Q: The target is a DUF2187 domain-containing protein from Pediococcus.

Target sequence: MVNTFQADRIVKCYKSNDLSKPFVGKISDVIDNDAIVDILDYDPSDRYAVYKVNYTVRVKICDIVPLEVKRHTQ

Starting nanobody, numbered sequentially: EVKLVESGGGLVQPGGSLRLSCAASGFTLSSYHNGWYRQTPGKQRDLVADIPILGTTDYGDSVKGRFTISRDNTKNTVYLQMNSLKPEDTAVYYCAAFKPGSPGNNYWGQGTQVTVSS

Modelled complex:
Amino acid sequence: MVNTFQADRIVKCYKSNDLSKPFVGKISDVIDNDAIVDILDYDPSDRYAVYKVNYTVRVKICDIVPLEVKRHTQ
Amino acid sequence: EVKLVESGGGLVQPGGSLRLSCAASGFTLSSYHNGWYRQTPGKQRDLVADIPILGTTDYGDSVKGRFTISRDNTKNTVYLQMNSLKPEDTAVYYCAAFKPGSPGNNYWGQGTQVTVSS
Repeated sequence: MVNTFQADRIVKCYKSNDLSKPFVGKISDVIDNDAIVDILDYDPSDRYAVYKVNYTVRVKICDIVPLEVKRHTQ
Repeated sequence: EVKLVESGGGLVQPGGSLRLSCAASGFTLSSYHNGWYRQTPGKQRDLVADIPILGTTDYGDSVKGRFTISRDNTKNTVYLQMNSLKPEDTAVYYCAAFKPGSPGNNYWGQGTQVTVSS
């Protein structure tokens, strides 16, 4: 999934150390097996956590997928 | 130059309403996460309402159903409509814009005082 790991790609992030729910973000950087992801949307239960990390998280690339017409529930 | 300017604060009786405005200059507000926060003396700033770059608005539990955040992209302005105000809503209200990035940039307004008192 080369396109999943490019800067500026919009992705669904299913797992992170910072948020409890999946979220939508934009990749700002790729470092080895991690992505720095700018959060664009998030579950309301994570609003405090998102604020605490200043809308940016580091996640494992294996925990993200491209956001396309095919939704995460499909 | 980047600026956020709040307006619309003031003194209001319990049960009353206020509409806060936050005009942005020097950047496009809709490209940032926007939010309203409030702080009482001796306490940390609390999240009141936010409007993500994508997705739906959300609110703190104590204001849900009473406050509404909205954004007018043509005026580069975010609003907070506050209805059914209570004395516990008394605080300085801050508008904020957060650019997603590493590290993220935070822009804050100067704050506007809201006082709910009979």

A: Every structure and effect on binding here is a computed prediction, presumably a reasonable guess, but not a measurement.

Q: What does N34V in the binder's CDR1 do?

A: It is predicted to be beneficial, and this mutant becomes the running best. The starting nanobody cannot be placed reliably on the target. V34 makes no lasting target contact, so contacts don't explain the gain, though valine may help support the loop from within.

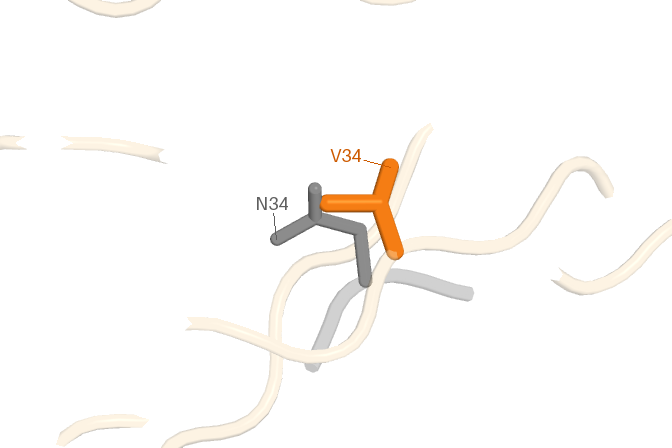
N34V has no target residue near enough to draw; close-ups show old side chains in gray, new ones in orange and target residues in blue. Here and below, any dashes link polar atoms that lie close in one sampled model; the description keeps to bonds found in a majority of the models.

Q: What about H33I in CDR1 together with L54R in CDR2?

A: The pair scores far below the running best. Binder H33 hydrogen-bonds to the backbone of target I39 and rests against L40, Y42 and Y55. Binder L54 lies against target L40, and their backbones share a hydrogen bond. The mutant has no dependable binding mode, and either substitution could be responsible.

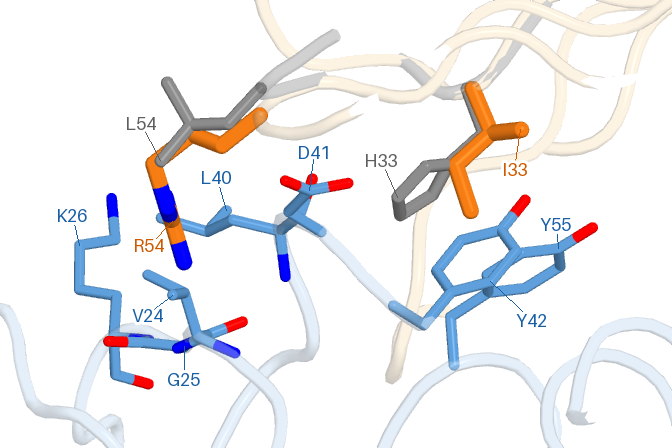
H33I and L54R are overlaid on the earlier pose, near target V24, L40, Y42 and Y55.

Q: How does N106L in CDR3 fare?

A: It is predicted to be strongly deleterious. Binder N106 only grazes target N54, yet with leucine the nanobody's placement becomes uncertain. So light a contact does not account for so large a loss.

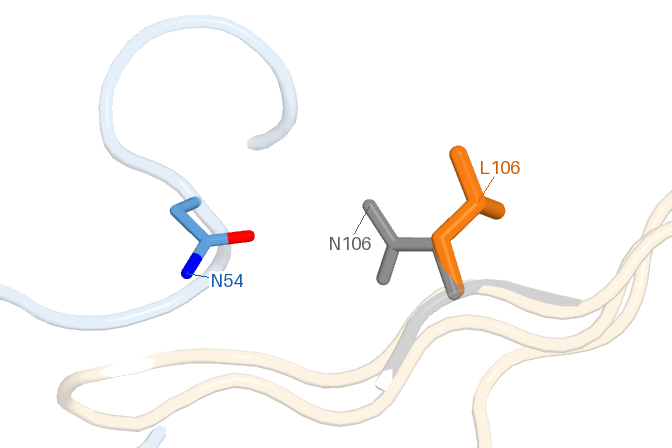
N106L is overlaid on the earlier pose beside target N54.

Q: And P52N in CDR2?

A: Predicted affinity is much lower. The binder's proline sits against target Y42, whereas the asparagine mutant has no clear docking position. A short, polar amide is probably a poor partner for that aromatic ring.

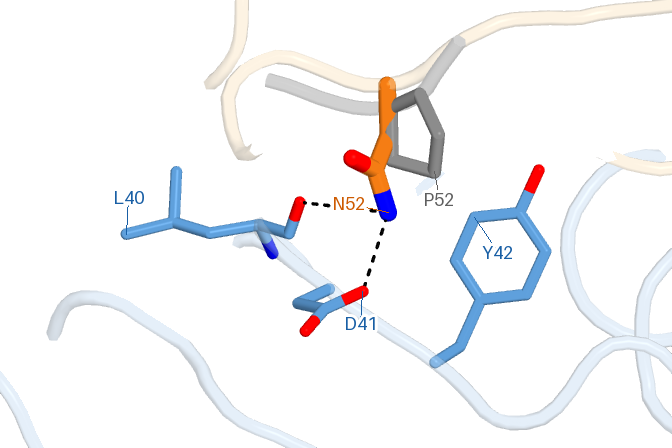
P52N is shown with target L40, D41 and Y42.

Q: What happens with H33F?

A: It underperforms badly in silico, and the complex is no longer modelled with confidence. Phenylalanine keeps a ring, but cannot make histidine's side-chain hydrogen bond to the backbone of target I39, which may be part of the cost.

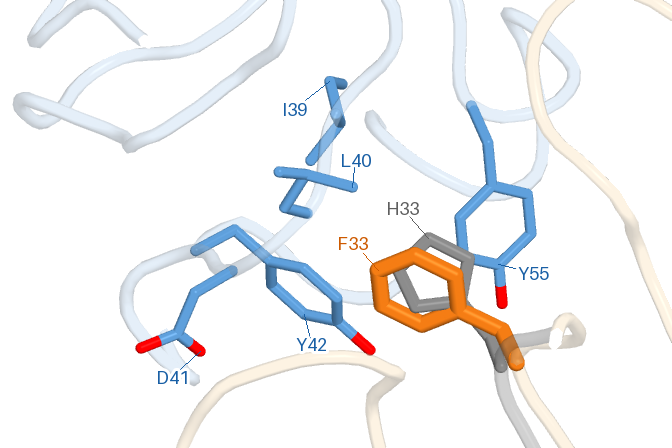
H33F is shown among target I39, L40, Y42 and Y55.

Q: How does P52K compare?

A: It scores above the running best and is carried forward alongside V34. Where proline touches target Y42, lysine lies against both D41 and Y42. Its long hydrocarbon stem plausibly covers more of this surface.

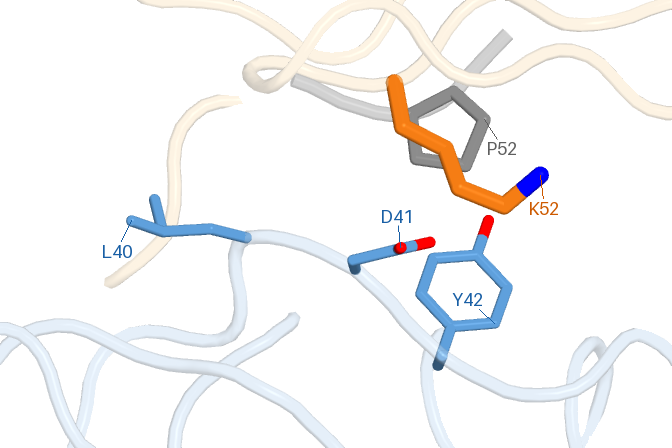
P52K appears beside target L40, D41 and Y42.

Q: What is the effect of P100N in CDR3?

A: It is predicted to be deleterious. Both residues contact target D38 and Y55, so the contacts offer no clear reason. Proline restricts the backbone and may hold CDR3 in a shape that suits the target.

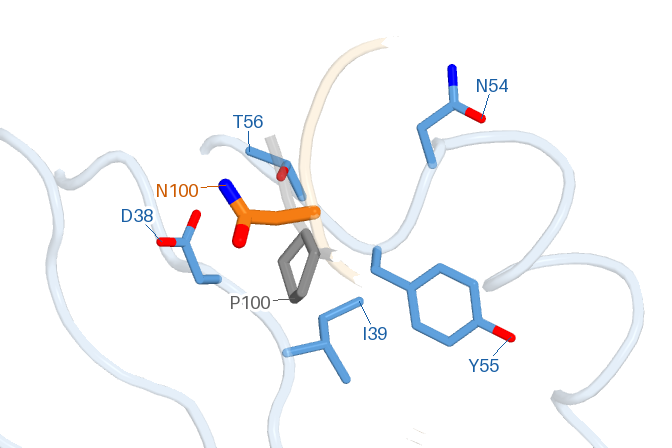
P100N is shown with target D38, N54, Y55 and T56.

Q: Suppose H33Y is combined with F98R in CDR3?

A: That mutant scores far below the running best. Binder Y33 keeps the hydrogen bond to the target's I39 backbone, adds one to the L40 backbone, and touches more of the surface. At binder position 98, phenylalanine lies against target Y51 and Y55; arginine keeps Y55, loses Y51 and hydrogen-bonds to N54. The salt bridge from binder D58 to target R47 also disappears. The new bonds apparently cannot offset the losses, though neither substitution can be blamed alone.

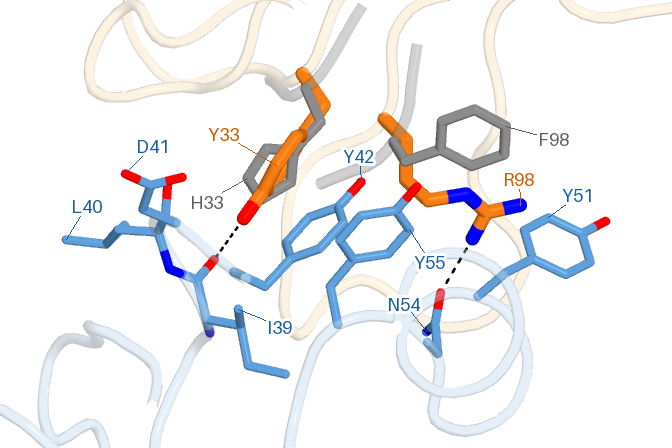
H33Y and F98R are shown with target I39, L40, Y51, N54 and Y55.

Q: What does S31K in CDR1 do?

A: It is predicted to be neutral, and serine stays. Neither side chain contacts the target consistently, so the added charge probably has no partner.

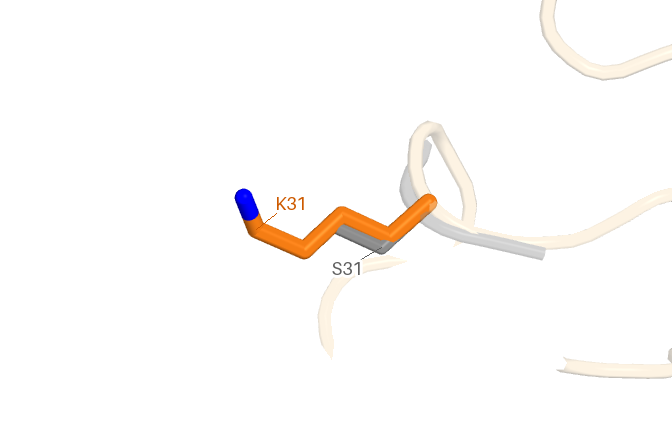
S31K is shown with no target residue close enough to draw.

Q: And D50F in CDR2 with G104E in CDR3?

A: Together they outperform the running best in silico, and both are kept. Binder D50 only brushes target Y42, while F50 settles against Y55. Binder K52 also gains a salt bridge with target D41 and a hydrogen bond to the Y42 backbone. Position 104 has no steady contact before or after. An aromatic ring among tyrosines is an appealing explanation, but the gain belongs to the pair.

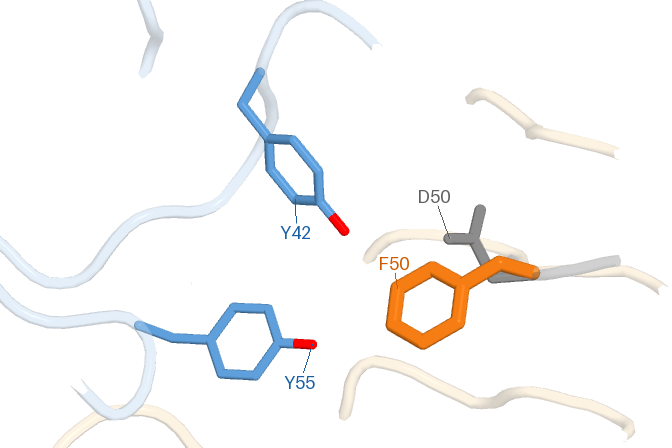
D50F is shown with target Y42 and Y55.

Q: How does S102T in CDR3 turn out?

A: Predicted affinity is about unchanged, so S102 remains. Serine has no persistent contact, while threonine's backbone hydrogen-bonds to target N54. An extra modelled bond need not bring a net gain.

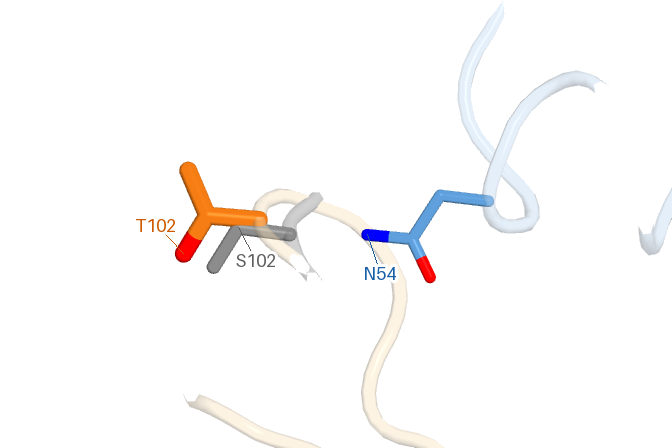
S102T appears next to target N54.

Q: What about H33I by itself?

A: It is predicted to be strongly deleterious. Histidine bonds to the backbone of target I39 and nestles against L40 and Y55, whereas isoleucine leaves the binder without a reliable placement. A branched hydrocarbon apparently cannot replace this flat, polar ring, even with binder L54 intact.

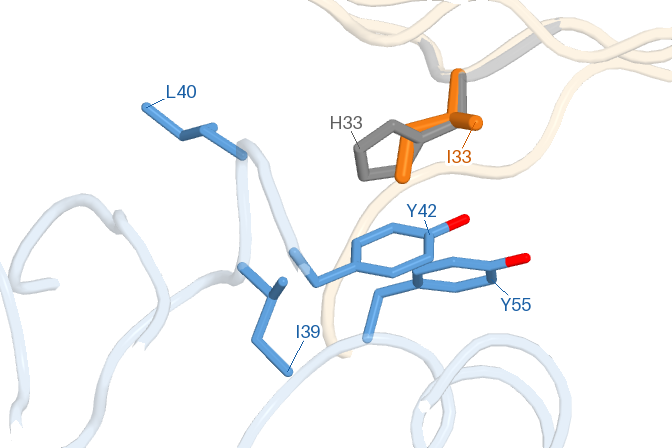
H33I is overlaid on the earlier pose with target I39, L40, Y42 and Y55.

Q: And I53Y in CDR2?

A: Predicted affinity is far lower. Binder I53 makes a hydrophobic contact with target L40, and no convincing complex emerges with tyrosine. The larger ring may not fit the space.

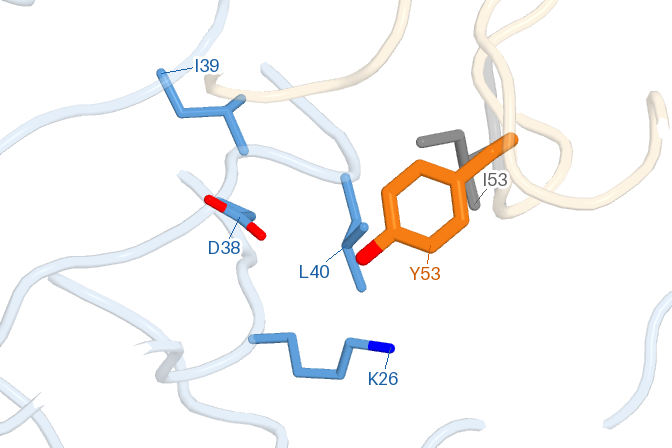
I53Y is overlaid on the earlier pose near target K26, D38, I39 and L40.

Q: What does H33F do now that the binder carries F50, K52 and E104?

A: It again scores far below the running best. This time the mutant does dock, with F33 against target I39, L40, Y42 and Y55, but without the hydrogen bond to I39. Broader contact seems no substitute for histidine's particular fit and polarity.

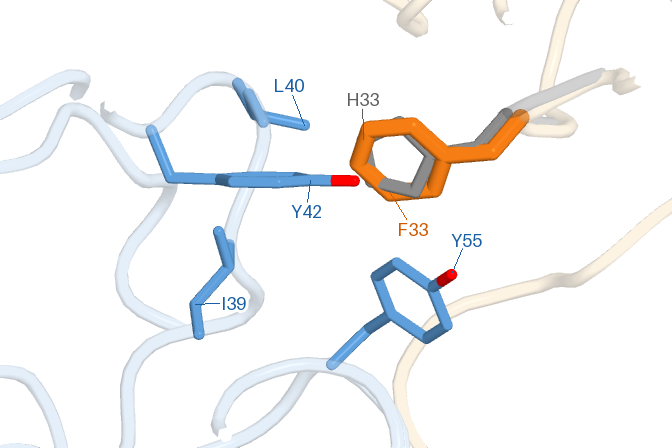
H33F is shown with target I39, L40, Y42 and Y55.

Q: What if K52P restores the original proline?

A: That underperforms by a wide margin in silico. Lysine's salt bridge to target D41 and hydrogen bond to Y42 vanish, and proline only skims L40 and D41. Binder T56 also loses contact with D41. Binder F50 gains contact with target Y42, and binder L54 a backbone bond with L40, but these evidently do not compensate.

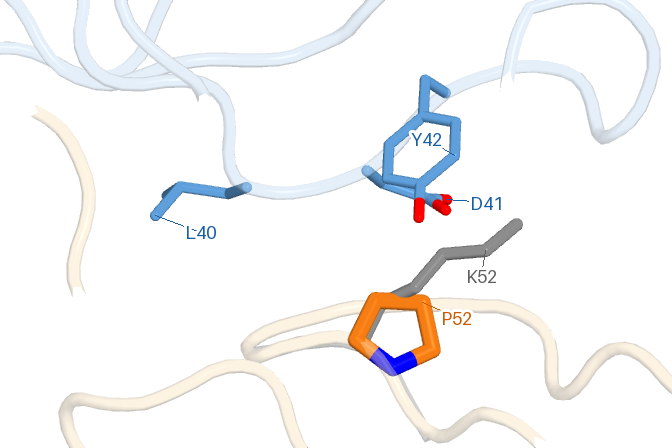
K52P is shown beside target L40, D41 and Y42.

Q: How do P100N and P103V behave together in CDR3?

A: Their predicted affinity is much lower. Binder position 100 keeps target D38 but loses Y55, and V103 hardly reaches target N54, on which P103 rests. P100N alone costs less in an earlier background, which suggests, without proving, that losing the second proline adds to the damage.

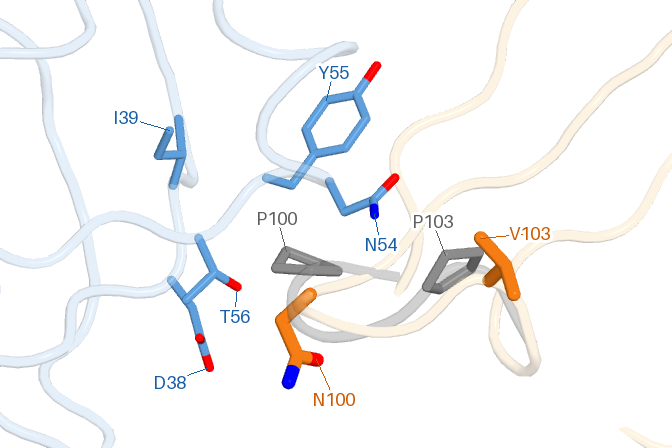
P100N and P103V are shown with target D38, N54, Y55 and T56.

Q: What does K52M do?

A: It is predicted to be beneficial and gives the new running best. Methionine still lies against target D41 and Y42, though it gives up lysine's salt bridge and hydrogen bond. Binder I53 and L54 both gain backbone hydrogen bonds with the backbone of target L40, while binder T56 loses its packing against D41. Since lysine and methionine both score above proline, and asparagine far below it, a long, largely nonpolar side chain seems to matter more than charge.

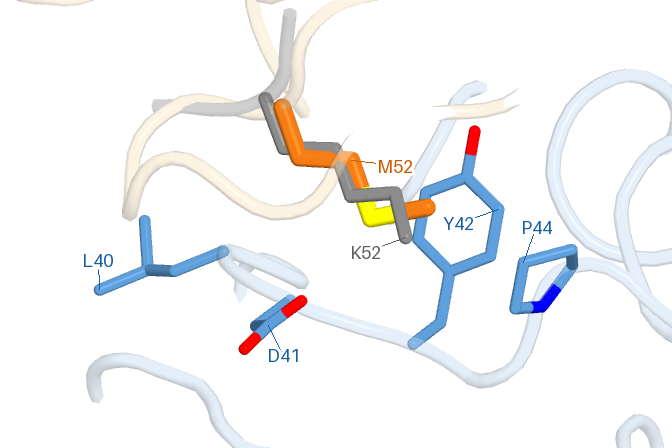
K52M is shown with target L40, D41, Y42 and P44.

Q: And P100Y?

A: It scores below the running best. Tyrosine keeps the contacts with target D38 and Y55, adds L40 and hydrogen-bonds to K26, so lost contacts are not the explanation. As with asparagine, the cost may lie in giving up proline's rigidity.

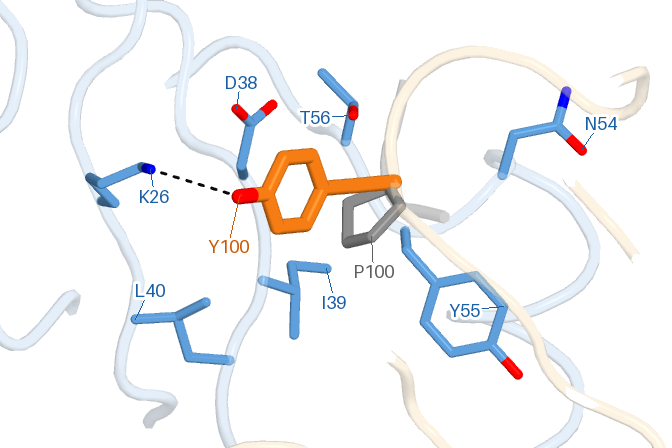
P100Y is shown among target K26, D38, L40 and Y55.

Q: Which design is best overall?

A: The one carrying N34V, D50F, P52M and G104E. It scores far above the starting nanobody, and its interface is predicted with confidence.

Its sequence is: EVKLVESGGGLVQPGGSLRLSCAASGFTLSSYHVGWYRQTPGKQRDLVAFIMILGTTDYGDSVKGRFTISRDNTKNTVYLQMNSLKPEDTAVYYCAAFKPGSPENNYWGQGTQVTVSS

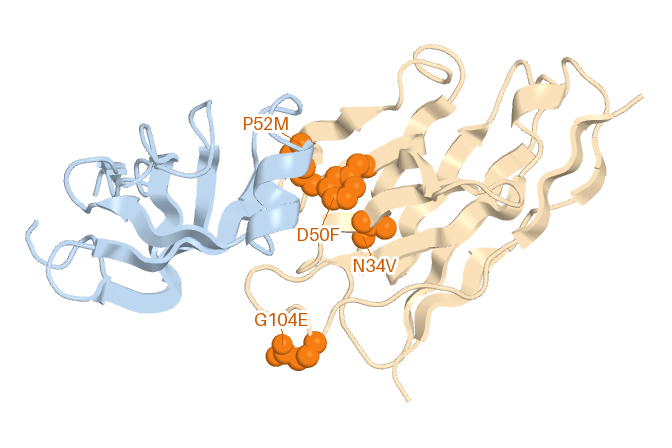
The whole final complex shows the target in pale blue and the binder in pale orange, with side chains that differ from the start as orange spheres.

Q: What does this target want from a binder?

A: The predictions favor nonpolar and aromatic side chains over target L40, Y42, Y51 and Y55, supported by backbone hydrogen bonds. At binder position 33, they favor histidine, which combines packing with a bond to the target's I39 backbone.

In CDR2, they favor a long methionine at 52 against target D41 and Y42, and aliphatic I53 and L54 along target L40. Binder F50, introduced together with E104, meets target Y42 and Y55. Binder T56 hydrogen-bonds to target D41, and binder D58 forms a salt bridge with target R47, which framework L47 also touches.

In CDR3, the favored design keeps aromatic F98 against target Y51 and Y55, P100 against D38 and Y55, and P103 against N54. The backbone of binder G101 bonds to target N54 and T56. Valine at binder position 34 and asparagine at 106 are preferred despite little or no target contact.

The predictions argue against replacing the binder's H33 or P100, or placing tyrosine at 53, leucine at 106, or proline or asparagine at 52. They favor preserving this fit over simply adding contacts.